# Nanobody mutants against acylphosphatase

The target is acylphosphatase.

Target sequence: MTDRRRIRAIVEGRVQGVGFRWFVMRAAEELDIFGWVKNRLDGTVETVAEGDSDAIDRFIGALLRGPASARVTNIDISEEEPGGEFTEFNLKY

Starting nanobody sequence, numbered sequentially along the chain: QLQLVESGGGLVQAGGSMRLSCAASRNLDILYWGWHRQAPGKQRELVAKIVDDDIDYADSVKGRFTISRDNTKNTVYLQMNSLKVEDTAVYYCAALTYRDYIMYWGQGTQVTVSS

Co-folded model of the target and the binder:
Amino acid sequence: MTDRRRIRAIVEGRVQGVGFRWFVMRAAEELDIFGWVKNRLDGTVETVAEGDSDAIDRFIGALLRGPASARVTNIDISEEEPGGEFTEFNLKY
Amino acid sequence: QLQLVESGGGLVQAGGSMRLSCAASRNLDILYWGWHRQAPGKQRELVAKIVDDDIDYADSVKGRFTISRDNTKNTVYLQMNSLKVEDTAVYYCAALTYRDYIMYWGQGTQVTVSS
């Protein structure tokens, strides 16, 4: 039985205007993660991600790494109930 | 709950070396180790990090600082060589575990580099 998980993450730091959302979308594609990523007006990046427990762990690692031009200084992660509504990983506006 | 305790700070002359340590209170699988610093009047900045097995440094410290860890002691280190007055700051260690995904912070240790 697959252990599915869903998280919401708010990523703080130098994370907008540095290719971060593209980096996140690539990581999600590689890990079979579904959901979305967006820039928030307060300068943070928000993502909702749903996938296997191991894939979610690796996805969080990717968020903490970021692309070379980013500098992640904090992350706030909330667990959510898996909804099953996502069929891809999208850029959200 | 995870507690992080930094040690090894203090006063050092420019050009000198210093090693910081940060021990976690529990033996947990740690996804992220980070060293951050905050100089007077400045925003806190990342100095070095380990994410899983990947290490990265801020440009200002590359070639001078080395982050490492000892998983048997749940400890991360920052070896600081060729110290500059500009490295003067309170240094914080940070960690995130696979268990709860909360970023935990130490209370900080002062590093002062005198000319």
């Amino acid at each position: 039985m697959t252990d599915r998980r869903r998280i919401r993450a708010i990523v703080e730091g130098r994370v907008q205007g540095v290719g971060f959302r593209w980096f996140v979308m690539r990581a999600a594609e590689e890990l079979d993660i579904f959901g979305w990523v967006k820039n928030r007006l307060d300068g943070t990046v928000e993502t909702v991600a749903e996938g296997d427990s191991d894939a979610i762990d690796r996805f969080i690692g990717a968020l903490l790494r970021g692309p070379a031009s980013a500098r992640v200084t904090n992350i706030d992660i909330s667990e959510e109930e898996p909804g099953g509504e996502f069929t891809e990983f999208n850029l959200k506006y | 709950q995870l507690q992080l305790v930094e040690s090894g700070g203090g006063l050092v002359q420019a050009g000198g070396s210093m090693r910081l340590s940060c021990a976690a209170s529990r033996n947990l699988d740690i996804l992220y180790w980070g060293w951050h610093r905050q100089a007077p009047g400045k925003q806190r900045e990342l100095v070095a990090k380990i994410v899983d097995d990947d290490i990265d440094y801020a440009d200002s410290v590359k070639g001078r600082f080395t982050i490492s860890r000892d998983n048997t002691k749940n400890t991360v280190y920052l070896q600081m060589n060729s110290l500059k007055v500009e490295d003067t700051a309170v240094y914080y260690c940070a960690a995130l575990t696979y268990r709860d995904y909360i970023m935990y912070w130490g209370q900080g240790t002062q590093v002062t580099v005198s000319s």

Every structure and binding outcome described here is a computational prediction rather than a measurement.

## 1. K49Q

Which label fits the binder mutation K49Q: beneficial, detrimental or neutral?

Result: Detrimental, by prediction. The binder's K49, in CDR2, hydrogen bonds to the backbone of target residues L64 and R65. With glutamine there, the model cannot place the binder with confidence. Glutamine can donate hydrogen bonds too, but it is shorter and uncharged, so lysine's reach or charge may be what matters. The starting design remains the current lead.

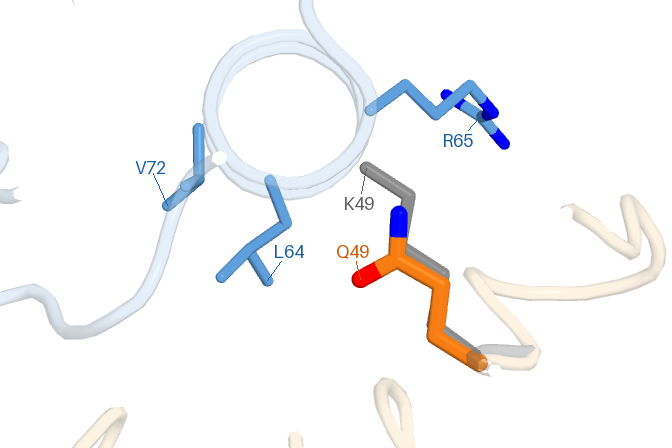
K49Q laid onto the earlier design's pose, with the old side chain in gray, the new one in orange and target residues L64, R65 and V72 in blue. Here and below, any dashes link polar atoms that lie close in one sampled model; the text follows the consensus of the predictions, so the two can differ.

## 2. D54E

Would D54E be likely to compromise the binder's hold on the target?

Result: Unlikely; the predicted hold stays about the same. The binder's D54, in CDR2, forms a salt bridge with target R65. Glutamate keeps that bridge and also rests against the arginine. Both acids seem able to meet this long, flexible partner, and the extra carbon brings no clear advantage. The mutation is not carried forward.

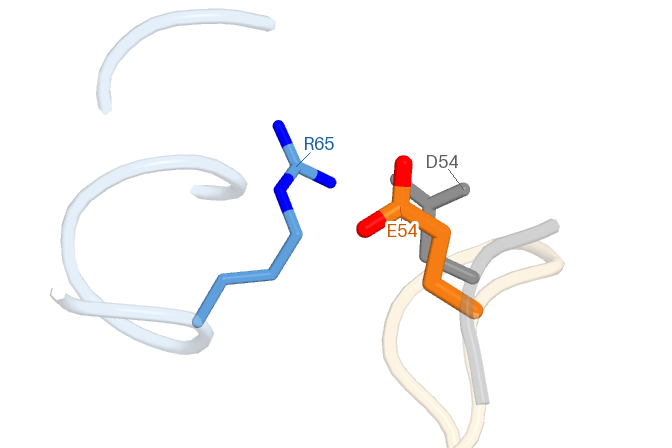
D54E beside target residue R65.

## 3. Y98R

Should we expect Y98R to leave binding intact, or change it?

Result: Change it, and predicted binding is far better. The binder's Y98, in CDR3, lies against D57 on a target helix. Arginine preserves that contact and adds a salt bridge to the same residue. Giving the acidic side chain a positive partner in place of a neutral ring probably explains the gain. This mutant becomes the current lead.

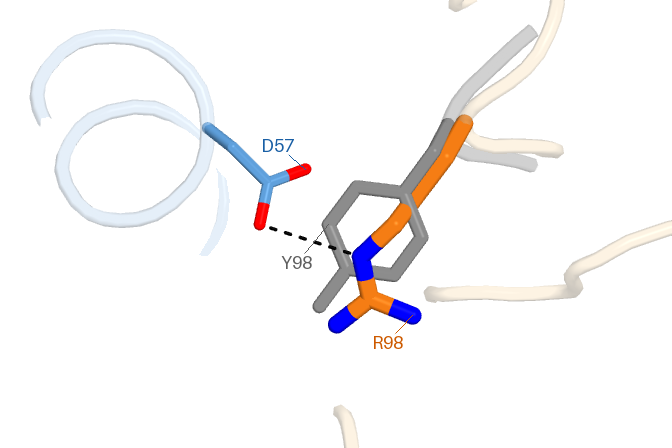
Y98R beside target residue D57.

## 4. Y32I

Does the Y32I mutant bind the target more tightly than the current lead does?

Result: No, it is predicted to bind far less tightly. The binder's Y32, in CDR1, sits against target L64, and the mutant has no reliable docked arrangement. Isoleucine is hydrophobic, but its short, branched shape may be a poor substitute for a broad aromatic ring next to the leucine. The lead keeps Y32.

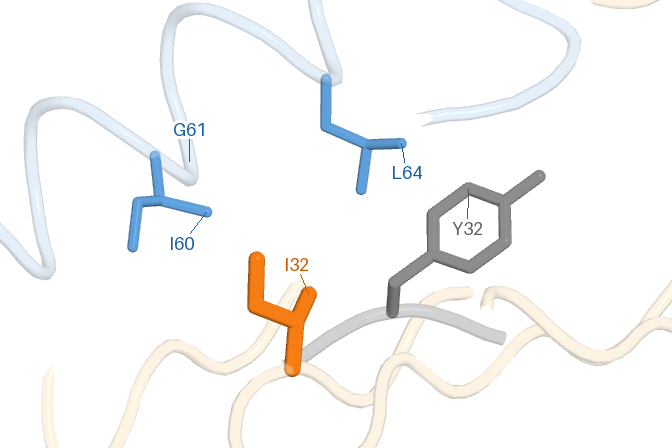
Y32I with target residues I60, G61 and L64.

## 5. D56S

A quick question: does D56S make the binder bind better?

Result: No, computed binding is much worse. Neither aspartate nor serine at this CDR2 position makes a lasting contact with the target. Elsewhere, binder D54 gains packing against target R65, while binder R98 loses its packing against target D57. These shifts suggest an indirect effect, but they do not clearly explain so large a drop. D56 stays.

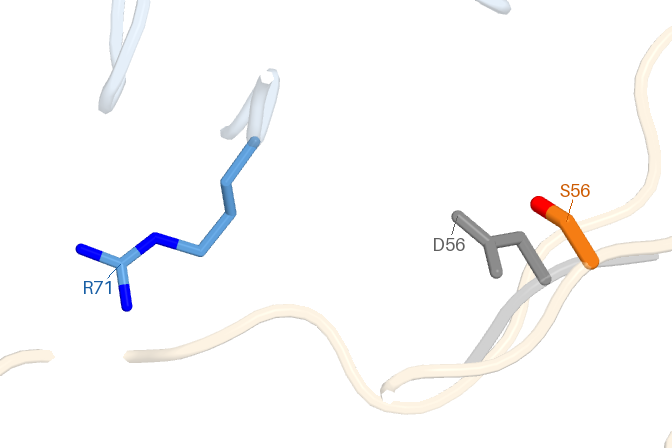
D56S with target residue R71.

## 6. L31I

If we make L31I, do we lose affinity?

Result: Yes, predicted affinity falls sharply. In the current lead, L31 of CDR1 nestles against I60 and L64 on the target helix. With isoleucine, no convincing complex emerges. The two side chains have the same size and similar hydrophobicity, so shape is the likely issue: isoleucine branches next to the backbone, and leucine one carbon farther out. The lead is unchanged.

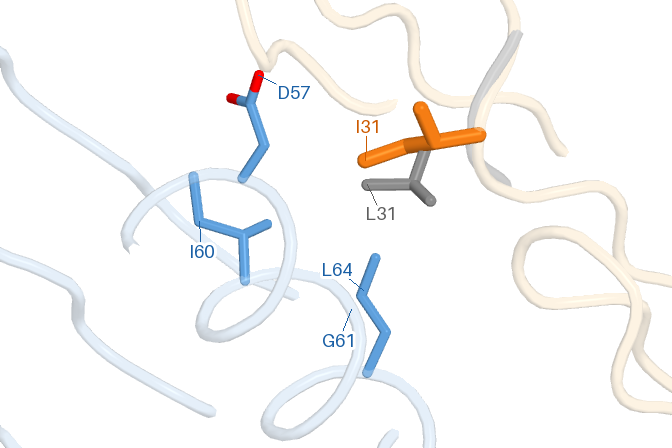
L31I with target residues D57, I60, G61 and L64.

## 7. L31V

Is L31V best labelled beneficial, detrimental or neutral?

Result: Detrimental, and strongly so in the prediction. Where the binder's leucine meets target I60 and L64, valine leaves the binder's placement uncertain. Valine branches early, as isoleucine does, and is also shorter, so it may fail to reach across this hydrophobic patch. The lead retains L31.

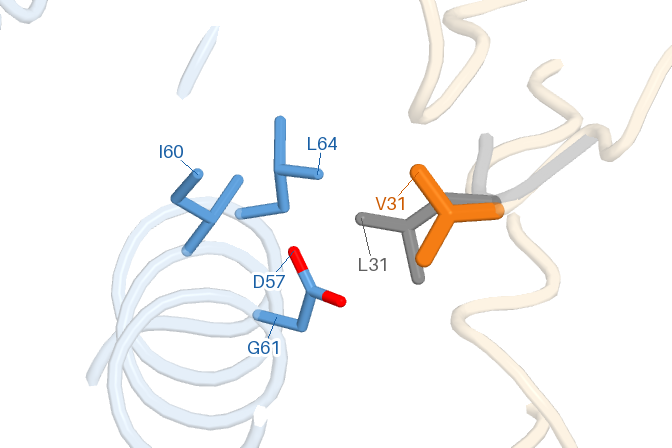
L31V with target residues D57, I60, G61 and L64.

## 8. L31P

Is L31P likely to weaken the binder's grip on the target?

Result: Yes, the modelled grip is much weaker. The mutant yields no trustworthy pose to set beside the leucine's contacts with target I60 and L64. Proline folds its side chain back onto the backbone and restricts the shapes a loop can take. It may therefore both leave the patch uncovered and distort CDR1. The mutation is set aside.

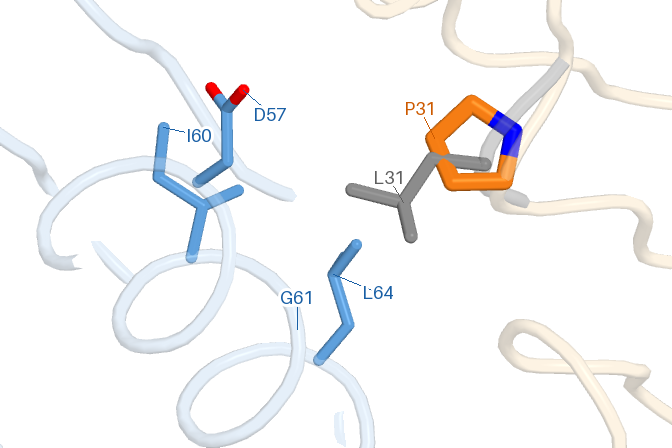
L31P with target residues D57, I60, G61 and L64.

## 9. K49W

Would you expect binding to stay intact with K49W, or to change?

Result: To change, with a large predicted loss. The binder's K49 donates hydrogen bonds to the backbone of target L64 and R65, whereas the tryptophan mutant has no well-defined binding position. A rigid, bulky ring is probably unable to mimic a slender chain that brings a positive charge to backbone oxygens. As with glutamine, having a hydrogen bond donor does not appear to be enough. K49 stays.

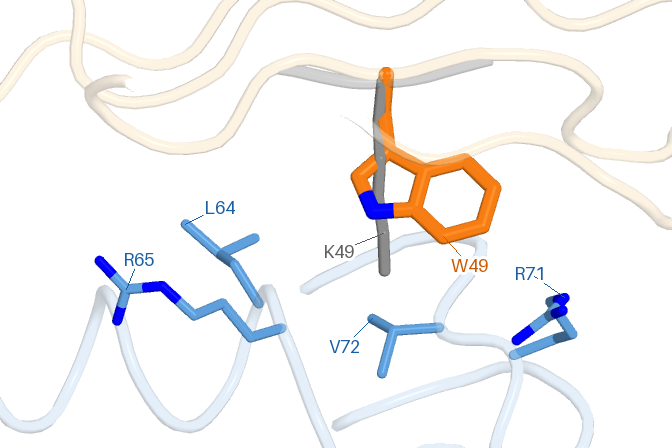
K49W laid onto the earlier design's pose, with target residues L64, R65, R71 and V72.

## 10. Y101D

Compared with the current lead, does the Y101D mutant bind more tightly?

Result: No, far less tightly according to the model. The binder's Y101, in CDR3, hydrogen bonds to target R5 and D57 and lies against target R5, I60 and I77. The aspartate mutant cannot be placed reliably. It gives up the ring and its hydroxyl, and its negative charge may also be unwelcome near target D57. The lead keeps Y101.

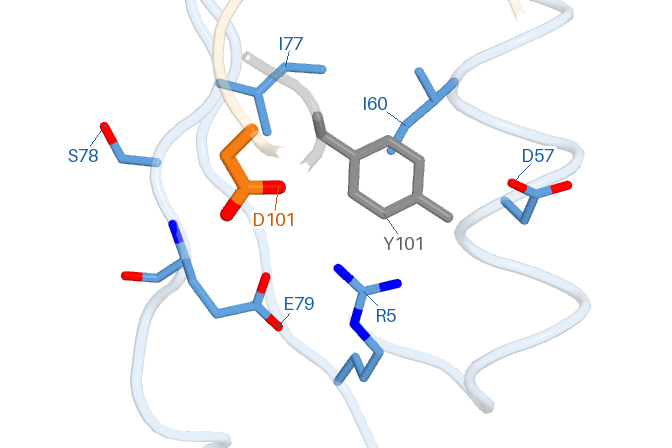
Y101D laid onto the earlier design's pose, with target residues including R5, D57, I60 and I77.

## 11. R99A

In brief, does R99A improve binding to the target?

Result: Yes, predicted binding goes up. The binder's R99, in CDR3, has no consistent contact with the target, and neither does the alanine that replaces it, so the contacts do not explain the gain. Removing a long, charged side chain next to binder R98 might help the loop settle, though that is conjecture. This mutant becomes the current lead, carrying Y98R and R99A.

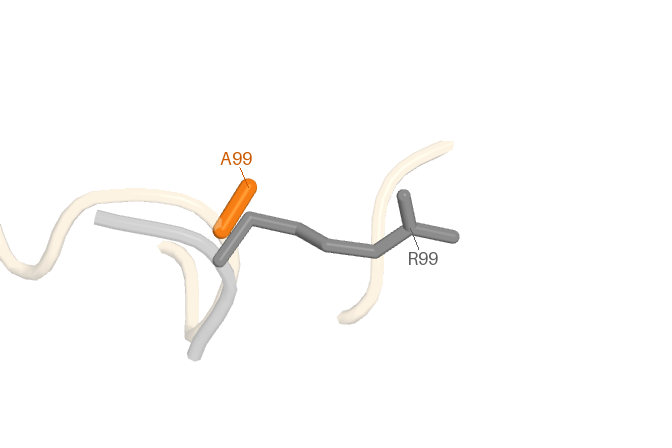
R99A, with no target residue close enough to be drawn.

## 12. L31Y

Do we give up affinity by making L31Y?

Result: Yes, computed affinity drops steeply. The binder's L31 touches target I60 and L64, but with tyrosine the model finds no dependable way to dock the two proteins. A larger ring with a polar tip may be hard to fit against the helix, which again points to a need for leucine's particular shape. The lead is unchanged.

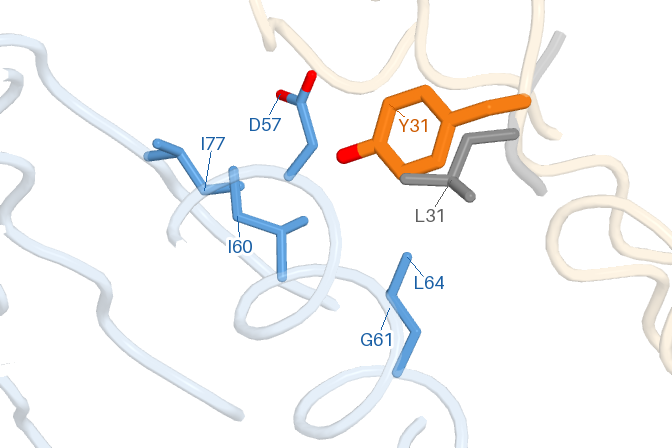
L31Y with target residues D57, I60, G61, L64 and I77.

## 13. V51Q

How would you classify V51Q: beneficial, detrimental or neutral?

Result: Detrimental, by a wide predicted margin. The binder's V51, in CDR2, fits against target G61, L64 and R65. The mutant adopts a different pose, in which Q51 contacts target N74 instead. Glycine has no side chain, so the helix surface at G61 allows a close approach by a compact, nonpolar residue. The longer, polar glutamine probably cannot sit there comfortably. V51 is retained.

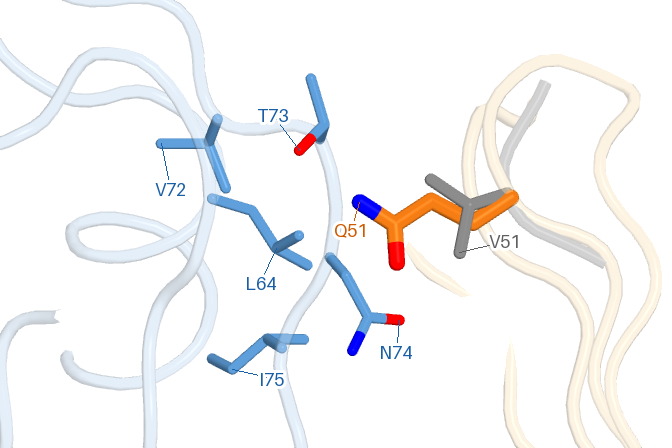
V51Q with the old binder laid onto the mutant's pose, showing target residues L64, V72, T73, N74 and I75.

## 14. M103R

Would M103R be likely to loosen the binder's hold?

Result: Yes, the hold is predicted to loosen greatly. The binder's M103, in CDR3, only grazes target L64, N74 and I75, yet the arginine mutant has no credible bound arrangement. Such light contacts do not by themselves account for the loss. One possibility is that a longer, charged side chain is poorly tolerated beside the target's leucine and isoleucine. The lead keeps M103.

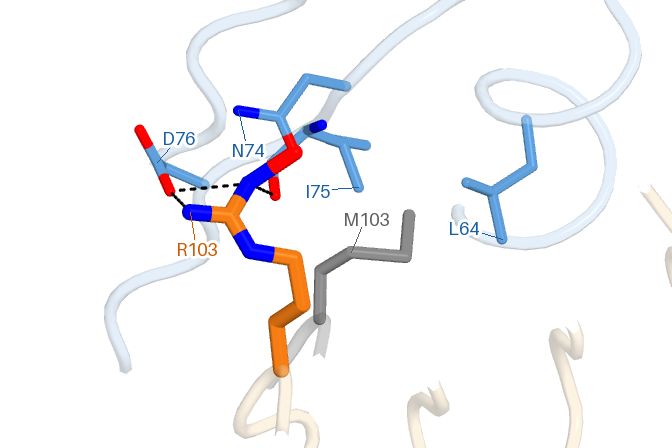
M103R with target residues L64, N74, I75 and D76.

## 15. Y101A

Should Y101A be expected to preserve binding, or to alter it?

Result: Alter it, leaving modelled binding far worse. Alanine has neither the hydroxyl for hydrogen bonds to target R5 and D57 nor the ring that covers target R5, I60 and I77, and the binder's position becomes uncertain. Since alanine adds no charge, losing tyrosine's own interactions could be enough to explain both this mutant and Y101D. Y101 stays.

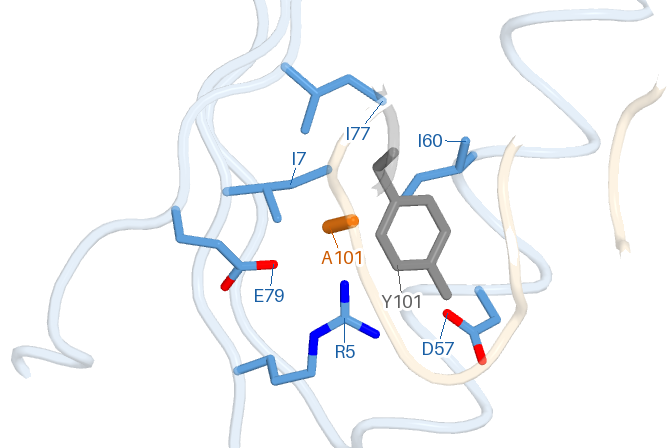
Y101A with target residues including R5, D57, I60 and I77.

## 16. L96M

Does the L96M mutant hold the target more tightly than the current lead?

Result: Yes, more tightly in the prediction. The binder's L96, in CDR3, makes only glancing contact with I75 and I77 on a target strand. Methionine settles against target I77, probably because its unbranched, flexible chain reaches farther. The gain comes even though binder Y101 loses its hydrogen bond to target R5. This mutant becomes the current lead, carrying Y98R, R99A and L96M.

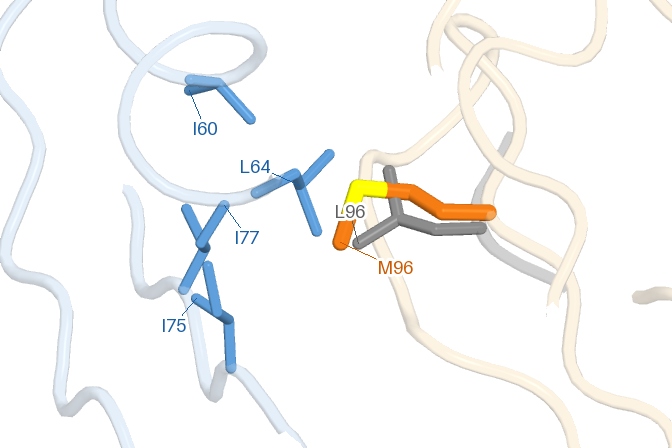
L96M with target residues I60, L64, I75 and I77.

## 17. Y101L

Put simply, does Y101L give better binding?

Result: No, predicted binding is much poorer. In the current lead, Y101 hydrogen bonds to target D57 and leans on target I60. Leucine contacts target I60 and I77 but cannot make the hydrogen bond. Binder R98 also loses both its salt bridge and its packing with target D57. Hydrophobic contact alone thus seems insufficient, and tyrosine may help arrange the polar interactions around that aspartate. The mutation is not kept.

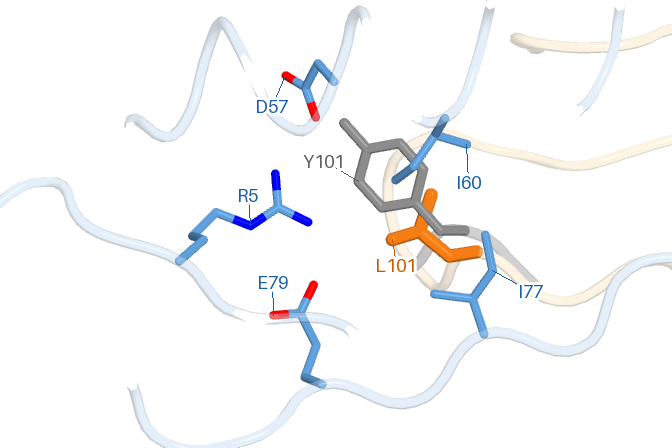
Y101L with target residues R5, D57, I60, I77 and E79.

## 18. L31F

If L31F is introduced, is affinity lost?

Result: Yes, expected affinity falls a long way. The binder's L31 contacts both I60 and L64 of the target, while phenylalanine retains only the contact with L64. Phenylalanine lacks tyrosine's hydroxyl, so polarity is unlikely to be the whole problem with rings here. A flat aromatic side chain seems to match this patch less well than leucine's forked tip. L31 remains in the lead.

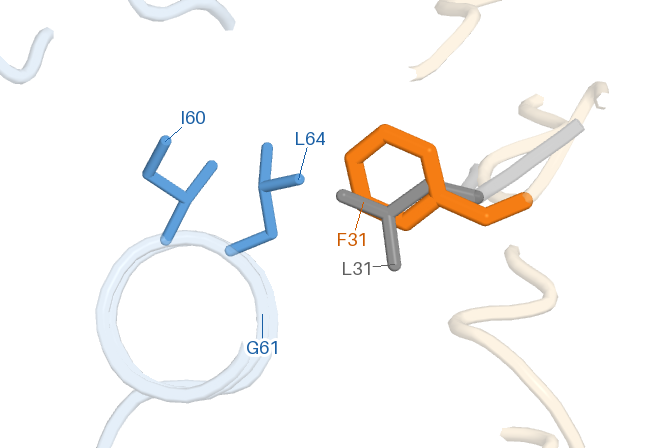
L31F with target residues I60, G61 and L64.

## 19. K49A

Which word describes K49A: beneficial, detrimental or neutral?

Result: Detrimental, with a large computed loss. Alanine's side chain cannot replace the hydrogen bonds from binder K49 to the backbone of target L64 and R65, and the model settles on no clear complex. Small, polar and bulky replacements all fare worse, which suggests that lysine makes a contribution of its own. The lead is unchanged.

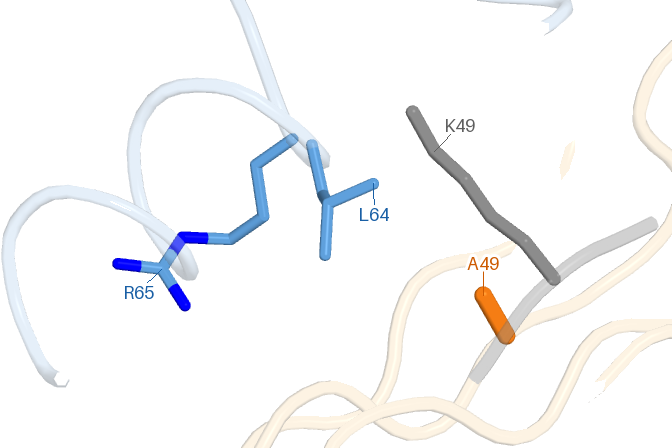
K49A with target residues L64 and R65.

## The best design overall

The best design carries L96M, Y98R and R99A, all in CDR3. It is predicted to bind far better than the starting nanobody, and its interface is modelled with confidence.

Final sequence: QLQLVESGGGLVQAGGSMRLSCAASRNLDILYWGWHRQAPGKQRELVAKIVDDDIDYADSVKGRFTISRDNTKNTVYLQMNSLKVEDTAVYYCAAMTRADYIMYWGQGTQVTVSS

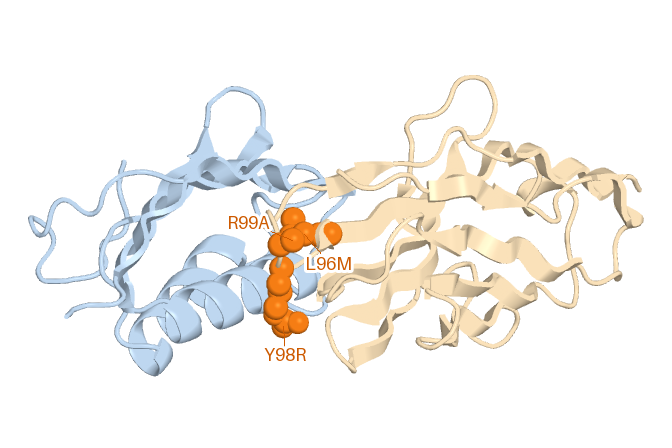
The whole final complex, with the target in pale blue, the binder in pale orange and the side chains that differ from the start as orange spheres.

## What this target wants from a binder

The predictions favor closely fitted side chains over the target helix at I60, G61 and L64. On the binder, that means leucine at 31, tyrosine at 32 and a compact valine at 51. Along the neighboring target strand, methionine at 96 is preferred to leucine and reaches target I77. The binder's framework residues H36 and W105 contact target T73 and N74 respectively, though neither is varied here.

Around this hydrophobic center, the predictions favor matched polar partners. Target D57 is best served by arginine at binder position 98 for a salt bridge, together with tyrosine at 101 for a hydrogen bond. The backbone of target L64 and R65 suits lysine at 49. The side chain of target R65 pairs with binder D52 and D54, and glutamate does about as well at 54. Binder D59 adds a salt bridge to target R71.

The predictions argue against early-branching, aromatic or proline residues at binder position 31, isoleucine at 32, glutamine at 51, and giving up K49 or Y101. They also call for care at positions with little or no direct contact: alanine is favored over arginine at 99, but serine at 56 and arginine at 103 each carry a large predicted cost.